Designing an antibody against the head-tail adaptor protein of Staphylococcaceae

Target, head-tail adaptor protein: MMTMTHLINKMNQVIEFQEKKRINDKGIVKESYETVFKAYAHIDTVWAKDYQTAVSSGTQNRVKFTIRFVPVEITNKMHIQFKGQTYEIKEVFPDYTNHEVISIMAEQVGL
Starting antibody, heavy chain (H:) and light chain (L:), each numbered sequentially along the chain shown: VH: EVQLVESGGGLVQPGGSLRLSCAASGLTISDNYMRWVRQAPGKGLEWVSLISTSGTTLYADSVKGRFIISRHNSKNILYLQMNSLRAEDTAVYFCARGSRRPGFDVWGQGTAVTVSA VL: DIQLTQSPSFLSASVGDRVTITCRASQGILDSLAWYQQKPGRAPKLLIYAASRLYSGVPSRFSGSGSGTVFTLTISSLQPEDFATYYCQQGFGKYYTFGQGTKLEIK

Computed backbone of the complex, before any changes:
């Protein structure tokens, strides 16, 4: 359908999904995030006209990633890597009816 | 040692039902993405179904509405209930484990299902 | 629906040869591709995941490359135990699909 074709064409950025891995290295537990898969995404950021509202509510670093449906679970315990920046996943909105897309709200880490 | 062992295959008539089992040792079925994959005689591999760690299920179009993937967590057994069986369902059925990405790293030996009048 | 087409469907080669098998996807799948080896009467065995990552315990003569739509499996020096059928698999789309397979026969 042309609407779905338009959305797919906007999914032209590569993002990486990361999962926390705990390892026991000589009796010391270490945590790191490792890439588990990659996807094409459409990326929405806050526009300048909404900046003051976003700052006052604490959402100025929020990004919406939209990807095609994948047969794996995406959870708010995962991170996204995009253009050298790390994003914490806050909410995941899969299309439970048609399995077309998944929308992901995330916040940039370390600002 | 990690093992998956399928059972419950056999000869069944078209329209019949059969339940396959996959017993796991060395892994916990409810902590893993579990899958069924089948292979018709002399043919390639065909993915059939998936159950996620949260219990979300997904099916290939060829079996949707006829097959039901499930698990019994305390017994550590994965199931495939096959209803309204057809001749084209004749295959060896494998259970498999893998991560969130493609790449199924643990497979059972398979159990044969023959659908014939 | 994402289709995977392998080439060749049959391959005959001698021990020591370098063998290359190609998998072509009907659309871009990034690196969401795995390779399997299957011997007659046995379950498939994972060789390569994420297009190019060698699975633990797999001999280093196996390698994978590619991204997007074209992927290759290479065996750098064919051994007698490499006689098998090889499958590619994608998990990028809504459903998993496998290539039709490549049967490798040793001369």
């Amino acid at each position: 359908m042309m609407t779905m074709t338009h959305l797919i064409n906007k999914m032209n950025q590569v993002i990486e999904f990361q999962e926390k891995k705990r390892i026991n290295d000589k009796g010391i537990v270490k945590e790191s995030y490792e890439t588990v898969f990659k996807a094409y995404a459409h990326i929405d950021t806050v526009w300048a006209k909404d900046y003051q509202t976003a700052v006052s509510s604490g959402t100025q670093n929020r990004v919406k990633f939209t990807i095609r449906f994948v047969p794996v679970e995406i959870t708010n315990k995962m991170h996204i890597q995009f253009k050298g920046q790390t994003y914490e996943i806050k909410e995941v909105f899969p299309d439970y009816t048609n399995h077309e897309v998944i929308s992901i709200m995330a916040e940039q880490v370390g600002l | 040692e990690v093992q998956l062992v399928e059972s419950g295959g056999g000869l069944v008539q078209p329209g019949g039902s059969l339940r396959l089992s996959c017993a796991a040792s060395g892994l916990t079925i409810s902590d893993n993405y579990m899958r069924w994959v089948r292979q018709a005689p002399g043919k390639g591999l065909e993915w059939v179904s998936l159950i996620s760690t949260s219990g979300t299920t997904l099916y290939a179009d060829s079996v949707k509405g006829r097959f039901i993937i499930s698990r019994h967590n305390s017994k550590n057994i994965l199931y495939l209930q096959m209803n309204s069986l057809r001749a084209e369902d004749t295959a060896v059925y494998f259970c498999a484990r893998g991560s969130r990405r493609p790449g199924f790293d643990v497979w059972g030996q398979g159990t044969a299902v023959t659908v014939s009048a | 629906d994402i289709q995977l087409t392998q080439s060749p469907s049959f391959l005959s080669a001698s021990v020591g040869d370098r063998v290359t098998i190609t998998c072509r996807a009907s659309q871009g799948i990034l690196d969401s591709l795995a390779w399997y080896q299957q011997k007659p009467g046995r379950a498939p065995k994972l060789l390569i995941y994420a297009a190019s990552r060698l699975y633990s315990g797999v001999p280093s003569r196996f390698s994978g490359s590619g991204s997007g739509t074209v992927f290759t499996l290479t065996i750098s020096s064919l051994q007698p135990e490499d006689f098998a059928t090889y499958y590619c698999q994608q998990g990028f789309g809504k459903y998993y699909t496998f290539g039709q397979g490549t049967k490798l026969e040793i001369k």

Nothing here has been measured at the bench: the structures and the effects on binding are all computed predictions.

1. The first design puts methionine in place of L:Leu30, in the first light-chain loop. Predicted binding is reduced. In the starting design, which is our first working design, this leucine rests against the target's Lys38, Ala39 and Tyr40. The model can't place the methionine with any confidence. Both side chains are greasy and similar in size, so the contacts leave the loss largely unexplained. Leucine stays.

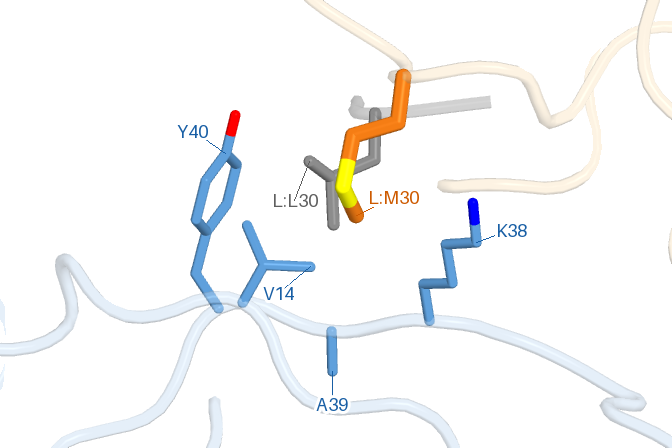
Methionine (orange) in place of L:Leu30 (gray), with the target's Val14, Lys38, Ala39 and Tyr40 in blue. Only one of the repeated predictions is pictured each time, with dashes for its possible hydrogen bonds; the text goes by what most predictions agree on, which may be fewer bonds.

2. Next door, the replacement is tryptophan in place of L:Asp31. Again predicted binding is reduced, and the aspartate is kept. It sits against the target's Lys38, while the tryptophan has no reliable modelled position. A likely reason is charge: an acid suits a lysine, and tryptophan has no charge to offer.

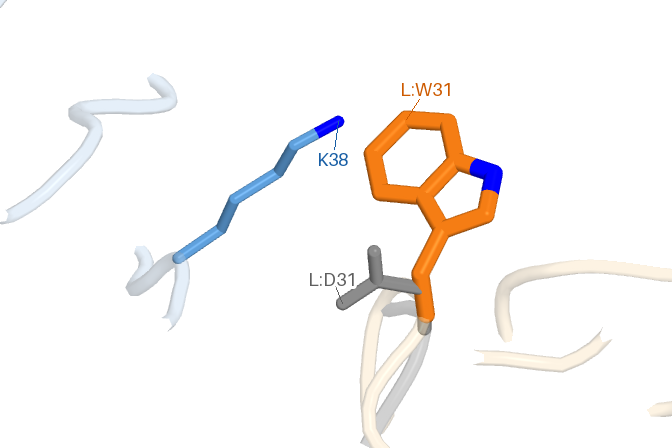
Tryptophan in place of L:Asp31, laid onto the earlier design's pose, with the target's Lys38.

3. Now the third light-chain loop, with tyrosine in place of L:Lys94. This too comes out with reduced predicted binding. The lysine lies along the target's Phe69 and His99; the tyrosine finds no dependable place in the model. The swap gives up a long, flexible, charged chain for a flat ring, but the contacts don't say which of those differences matters. The working design keeps its lysine.

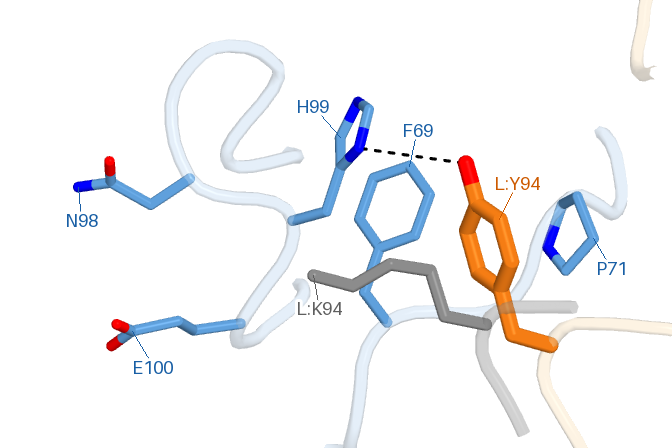
Tyrosine in place of L:Lys94, with the target's Phe69, Pro71, Asn98, His99 and Glu100.

4. On the heavy chain, lysine takes the place of H:Tyr33, in the first loop. Predicted binding is reduced, so the tyrosine remains. It packs against the target's Val72, and its side chain hydrogen-bonds to the backbone of Glu73. The lysine's position is uncertain, even with an acid nearby. Perhaps what is missed is the aromatic ring, since lysine has nothing comparable to lay against a valine.

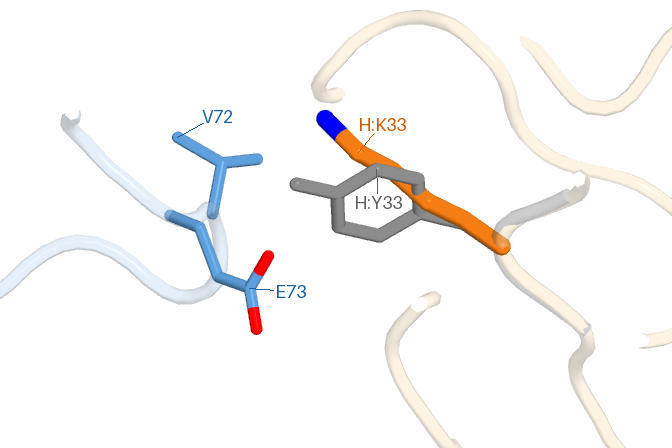
Lysine in place of H:Tyr33, laid onto the earlier design's pose, with the target's Val72 and Glu73.

5. In the second heavy-chain loop, the replacement is aspartate in place of H:Ser52. Predicted binding is improved, and the aspartate joins the working design. Yet the serine's hydrogen bond to the target's Glu73 disappears, as one might expect when acid faces acid, and the aspartate makes no lasting contact of its own. H:Ser54 also loses its bond to Glu73, and H:Leu58 its packing on Pro71. The gains are elsewhere: H:Arg35 hydrogen-bonds to the backbone of Pro71, and L:Arg53 forms a salt bridge with Glu34 and a hydrogen bond to the backbone of Thr35. Those may account for the improvement, though only indirectly.

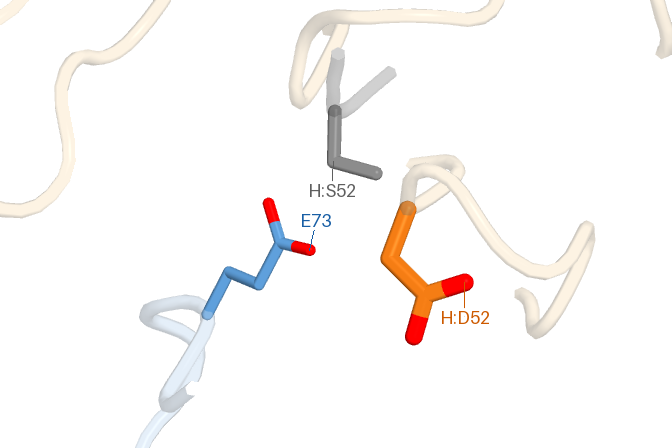
Aspartate in place of H:Ser52, with the target's Glu73.

6. Back on the light chain, we try tryptophan in place of L:Tyr96, at the end of the third loop. Predicted binding is improved by a large margin, and the tryptophan is carried forward. The tyrosine packs on the target's Pro71 and hydrogen-bonds to its backbone. The tryptophan loses that bond but covers both Pro71 and Val72. The inference is that a broader aromatic surface is worth more here than one polar contact.

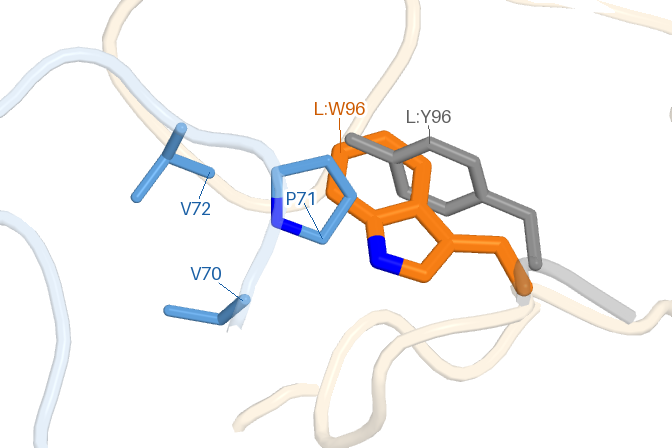
Tryptophan in place of L:Tyr96, with the target's Val70, Pro71 and Val72.

7. We return to L:Leu30, this time with glycine in its place. Predicted binding is greatly reduced, and the leucine stays. In the working design it touches the target's Val14, Lys38, Ala39 and Tyr40. Glycine has no side chain to fill that space, which probably explains much of the loss.

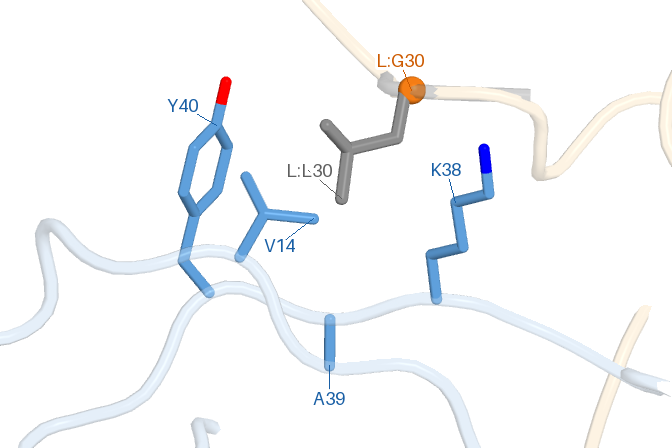
Glycine in place of L:Leu30, laid onto the earlier design's pose, with the target's Val14, Lys38, Ala39 and Tyr40.

8. The next replacement is phenylalanine in place of L:Gly93. Predicted binding is greatly reduced, so glycine is retained. It makes only slight contact with the target's Phe69, Val70 and Pro71. The phenylalanine packs on Arg68 instead, and the backbone of L:Lys94 gains a hydrogen bond with that of Phe69. New contacts, then, but a worse prediction; a bulky ring may simply be too large for this tight spot.

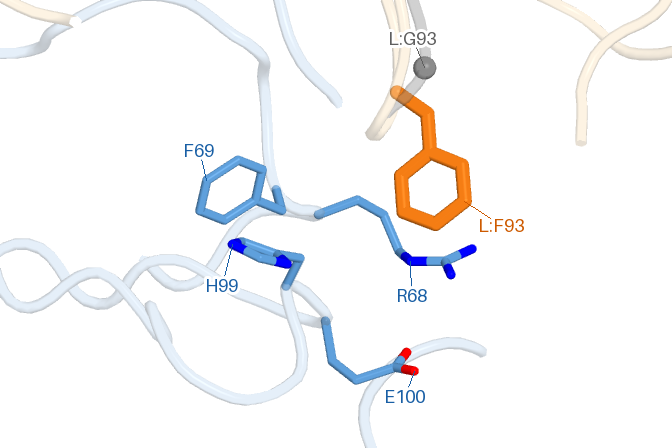
Phenylalanine in place of L:Gly93, with the target's Arg68, Phe69, His99 and Glu100.

9. Asparagine now replaces H:Asp52, the residue brought in earlier. Predicted binding is essentially unchanged, and the working design keeps aspartate. The aspartate only grazes the target's Tyr96. The asparagine packs on Glu73 and bonds to the backbone of Pro71, and H:Thr53 and H:Ser54 also bond to Glu73. Against that, H:Tyr33 loses its packing on Pro71, and H:Arg35 and L:Lys94 lose bonds to the backbones of Pro71 and Asn98. Gains and losses plausibly cancel.

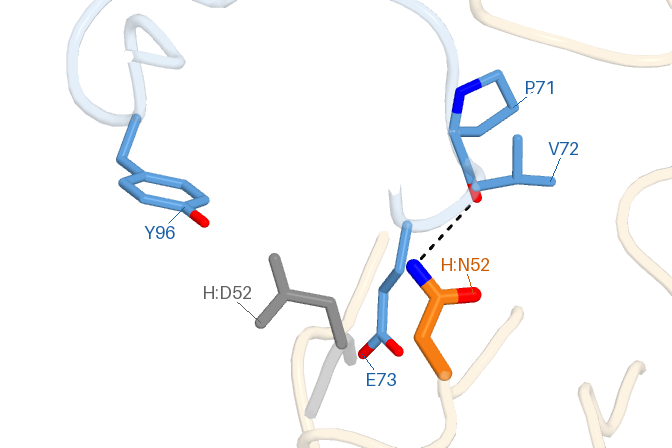
Asparagine in place of H:Asp52, with the target's Pro71, Val72, Glu73 and Tyr96.

10. This design carries two replacements: leucine in place of H:Tyr33 and phenylalanine in place of H:Leu58. Predicted binding is reduced, and neither is kept. The leucine still covers the target's Pro71 and Val72 but no longer reaches Glu73. The phenylalanine adds Phe69 to the existing contact with His99. Elsewhere, H:Thr56 loses its packing on Tyr96, and L:Lys94 its bond to the backbone of Asn98. Losing the tyrosine's ring may contribute, but the pair can't be separated.

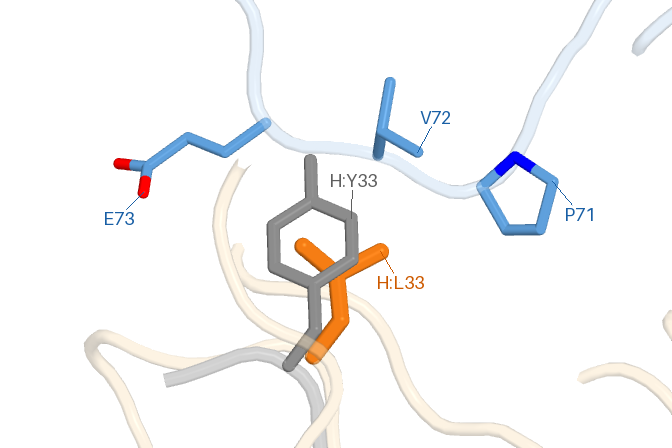
Leucine in place of H:Tyr33, with the target's Pro71, Val72 and Glu73.

11. Here glutamate goes in place of L:Gly91. Predicted binding is greatly reduced, and glycine stays. It lies close to the target's Val70, with little real contact; the glutamate makes none that lasts. A plausible reason is that a charged, larger side chain fits poorly beside a greasy valine.

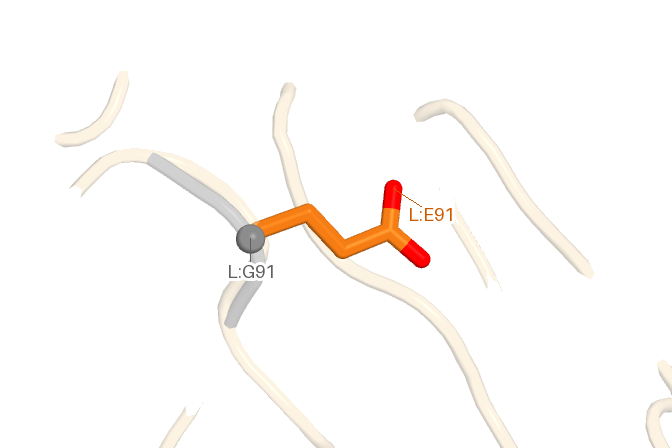
Glutamate in place of L:Gly91, with no target residue close enough to be drawn.

12. Two heavy-chain replacements come together: asparagine in place of H:Thr56 and glutamine in place of H:Pro102. Predicted binding is improved, and both enter the working design. Their own contacts hold steady, position 56 on the target's Tyr96 and position 102 on Phe37. What changes is H:Arg100, which now packs on Val36 and hydrogen-bonds to the backbone of Glu73. That may be the source of the gain, but which replacement brings it about is unknown.

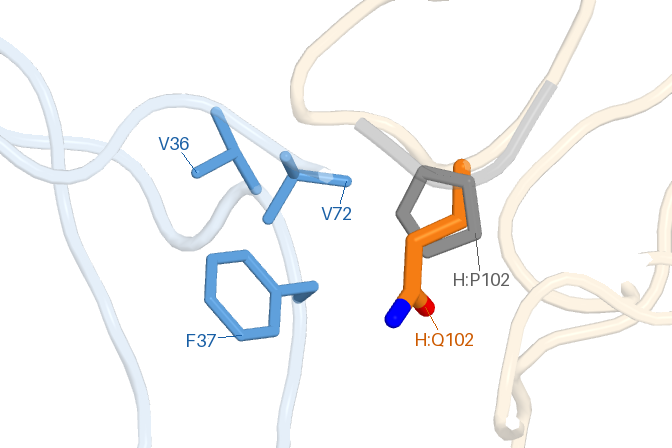
Glutamine in place of H:Pro102, with the target's Val36, Phe37 and Val72.

13. At that same position, arginine replaces H:Gln102. Predicted binding is greatly reduced, and glutamine is kept. The glutamine packs on the target's Phe37, whereas the arginine can't be placed reliably. It would stand beside H:Arg100 and H:Arg101, so crowding of positive charge is a reasonable suspicion.

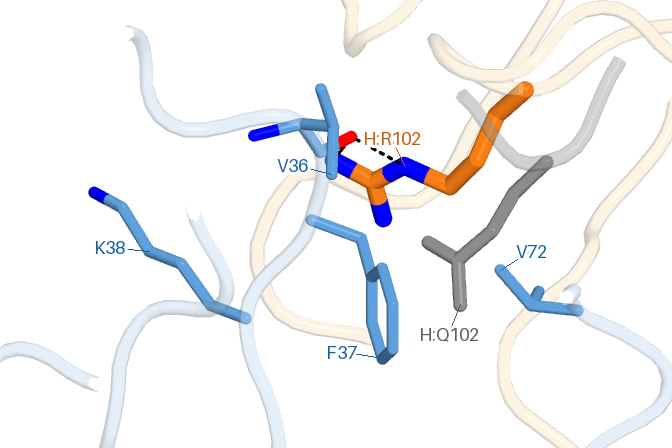
Arginine in place of H:Gln102, with the target's Val36, Phe37, Lys38 and Val72.

14. The following design pairs lysine in place of H:Gln102 with tyrosine in place of L:Arg53. Predicted binding is again greatly reduced, and both are dropped. Neither new side chain has a trustworthy position; the old ones are a glutamine on the target's Phe37 and an arginine just brushing Thr35. Another positive charge at 102 fits the crowding idea, but the tyrosine could be equally to blame.

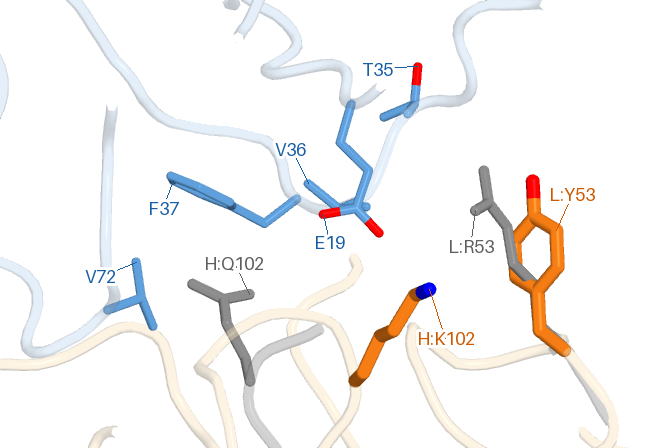
Lysine in place of H:Gln102 and tyrosine in place of L:Arg53, laid onto the earlier design's pose, with the target's Glu19, Thr35, Val36, Phe37 and Val72.

15. Alanine now stands in place of L:Phe92. Predicted binding is practically unchanged, and the working design keeps phenylalanine. The ring's packing on the target's Tyr40 goes, leaving a faint touch on Val70, and H:Arg101 loses its salt bridge with Glu19. It seems that this aromatic contact adds little to the prediction.

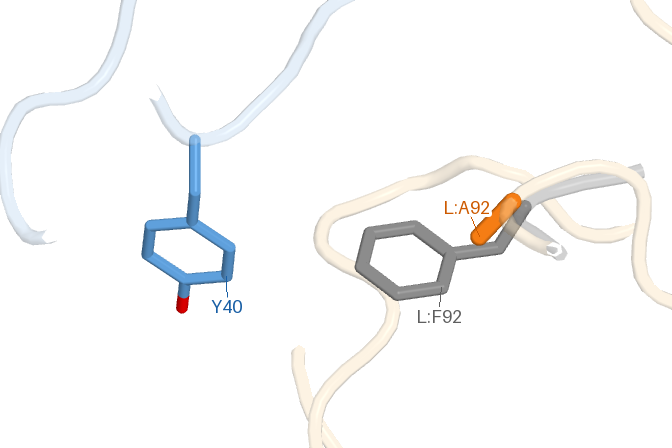
Alanine in place of L:Phe92, with the target's Tyr40.

16. Another pair: phenylalanine in place of H:Tyr33 and tryptophan in place of L:Lys94. Predicted binding is greatly reduced, and neither is adopted. Yet the listed contacts survive: position 33 still packs on the target's Pro71, Val72 and Glu73, and position 94 on Phe69 and His99. The contacts don't explain the drop, nor can it be assigned to one replacement.

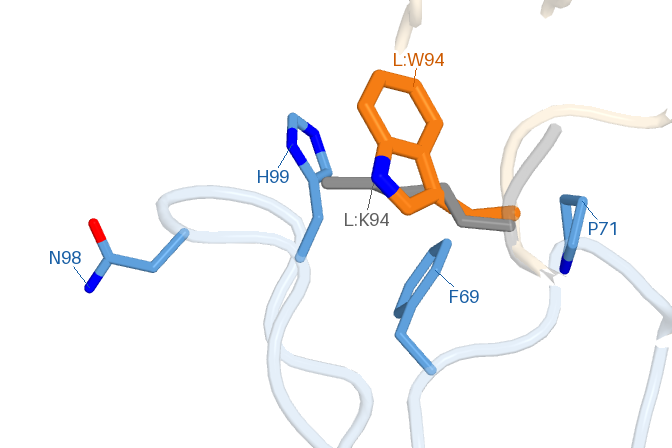
Tryptophan in place of L:Lys94, with the target's Phe69, Pro71, Asn98 and His99.

17. Asparagine alone in place of H:Tyr33 comes next. Predicted binding is greatly reduced, and tyrosine stays. Its packing on the target's Pro71, Val72 and Glu73 gives way to a side chain the model can't settle. Asparagine is small and polar, probably a poor substitute for a ring against proline and valine.

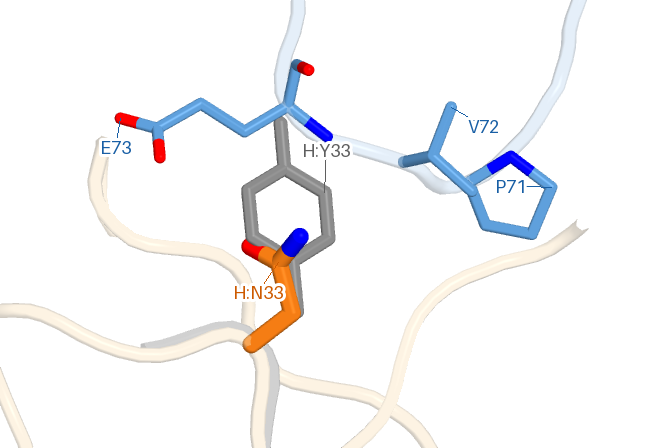
Asparagine in place of H:Tyr33, laid onto the earlier design's pose, with the target's Pro71, Val72 and Glu73.

18. Finally, glutamate replaces L:Asp31. Predicted binding is much the same, and aspartate remains. Both acids form a salt bridge with the target's Lys38, though only aspartate also packs on it. Retaining the negative charge is the likely reason so little changes.

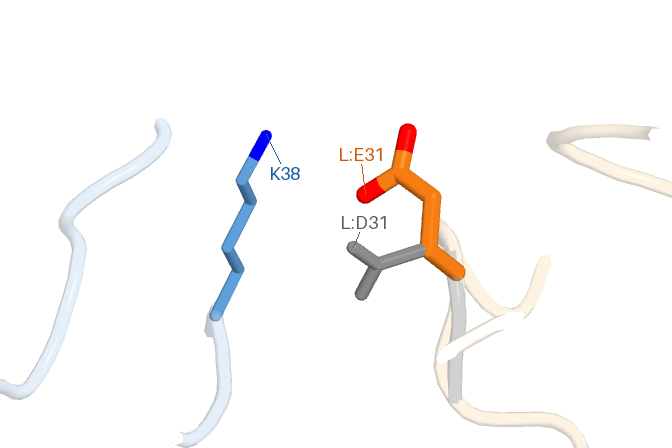
Glutamate in place of L:Asp31, with the target's Lys38.

The best design overall is therefore the one with aspartate at H:52, asparagine at H:56, glutamine at H:102 and tryptophan at L:96. Its predicted binding is far better than that of the starting antibody.

Final antibody, heavy and light chains: VH: EVQLVESGGGLVQPGGSLRLSCAASGLTISDNYMRWVRQAPGKGLEWVSLIDTSGNTLYADSVKGRFIISRHNSKNILYLQMNSLRAEDTAVYFCARGSRRQGFDVWGQGTAVTVSA VL: DIQLTQSPSFLSASVGDRVTITCRASQGILDSLAWYQQKPGRAPKLLIYAASRLYSGVPSRFSGSGSGTVFTLTISSLQPEDFATYYCQQGFGKYWTFGQGTKLEIK

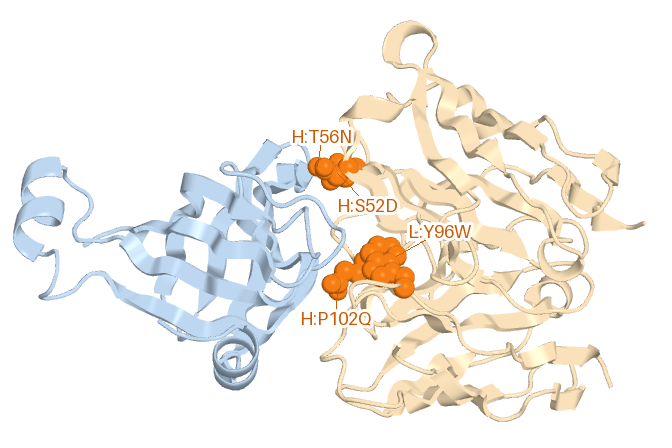
The whole final complex, target in pale blue and antibody in pale orange, with the side chains that differ from the start as orange spheres.

So what does this target want from a binder, as far as the predictions go? Around Pro71 and Val72 they favor broad aromatic surface: tryptophan at L:96 and tyrosine at H:33, where lysine and asparagine each do worse alone. Leucine and phenylalanine at H:33 were tried only alongside other changes, so their verdict is less certain. Beside Lys38, the predictions favor an acid at L:31, of either length, and leucine at L:30. Lysine is the best choice seen at L:94, for reasons the contacts leave open. At H:102, facing Phe37, an uncharged side chain looks preferable; arginine is to be avoided, and probably lysine. The glycines at L:91 and L:93 are best left alone, as the one larger side chain tried at each does badly. There is more freedom at L:92, where alanine matches phenylalanine, and at H:52, where asparagine matches aspartate. H:Arg100 and H:Arg101 form modelled salt bridges with Glu19, and H:Arg100 with Glu73 as well, but neither arginine was replaced, so their importance remains untested.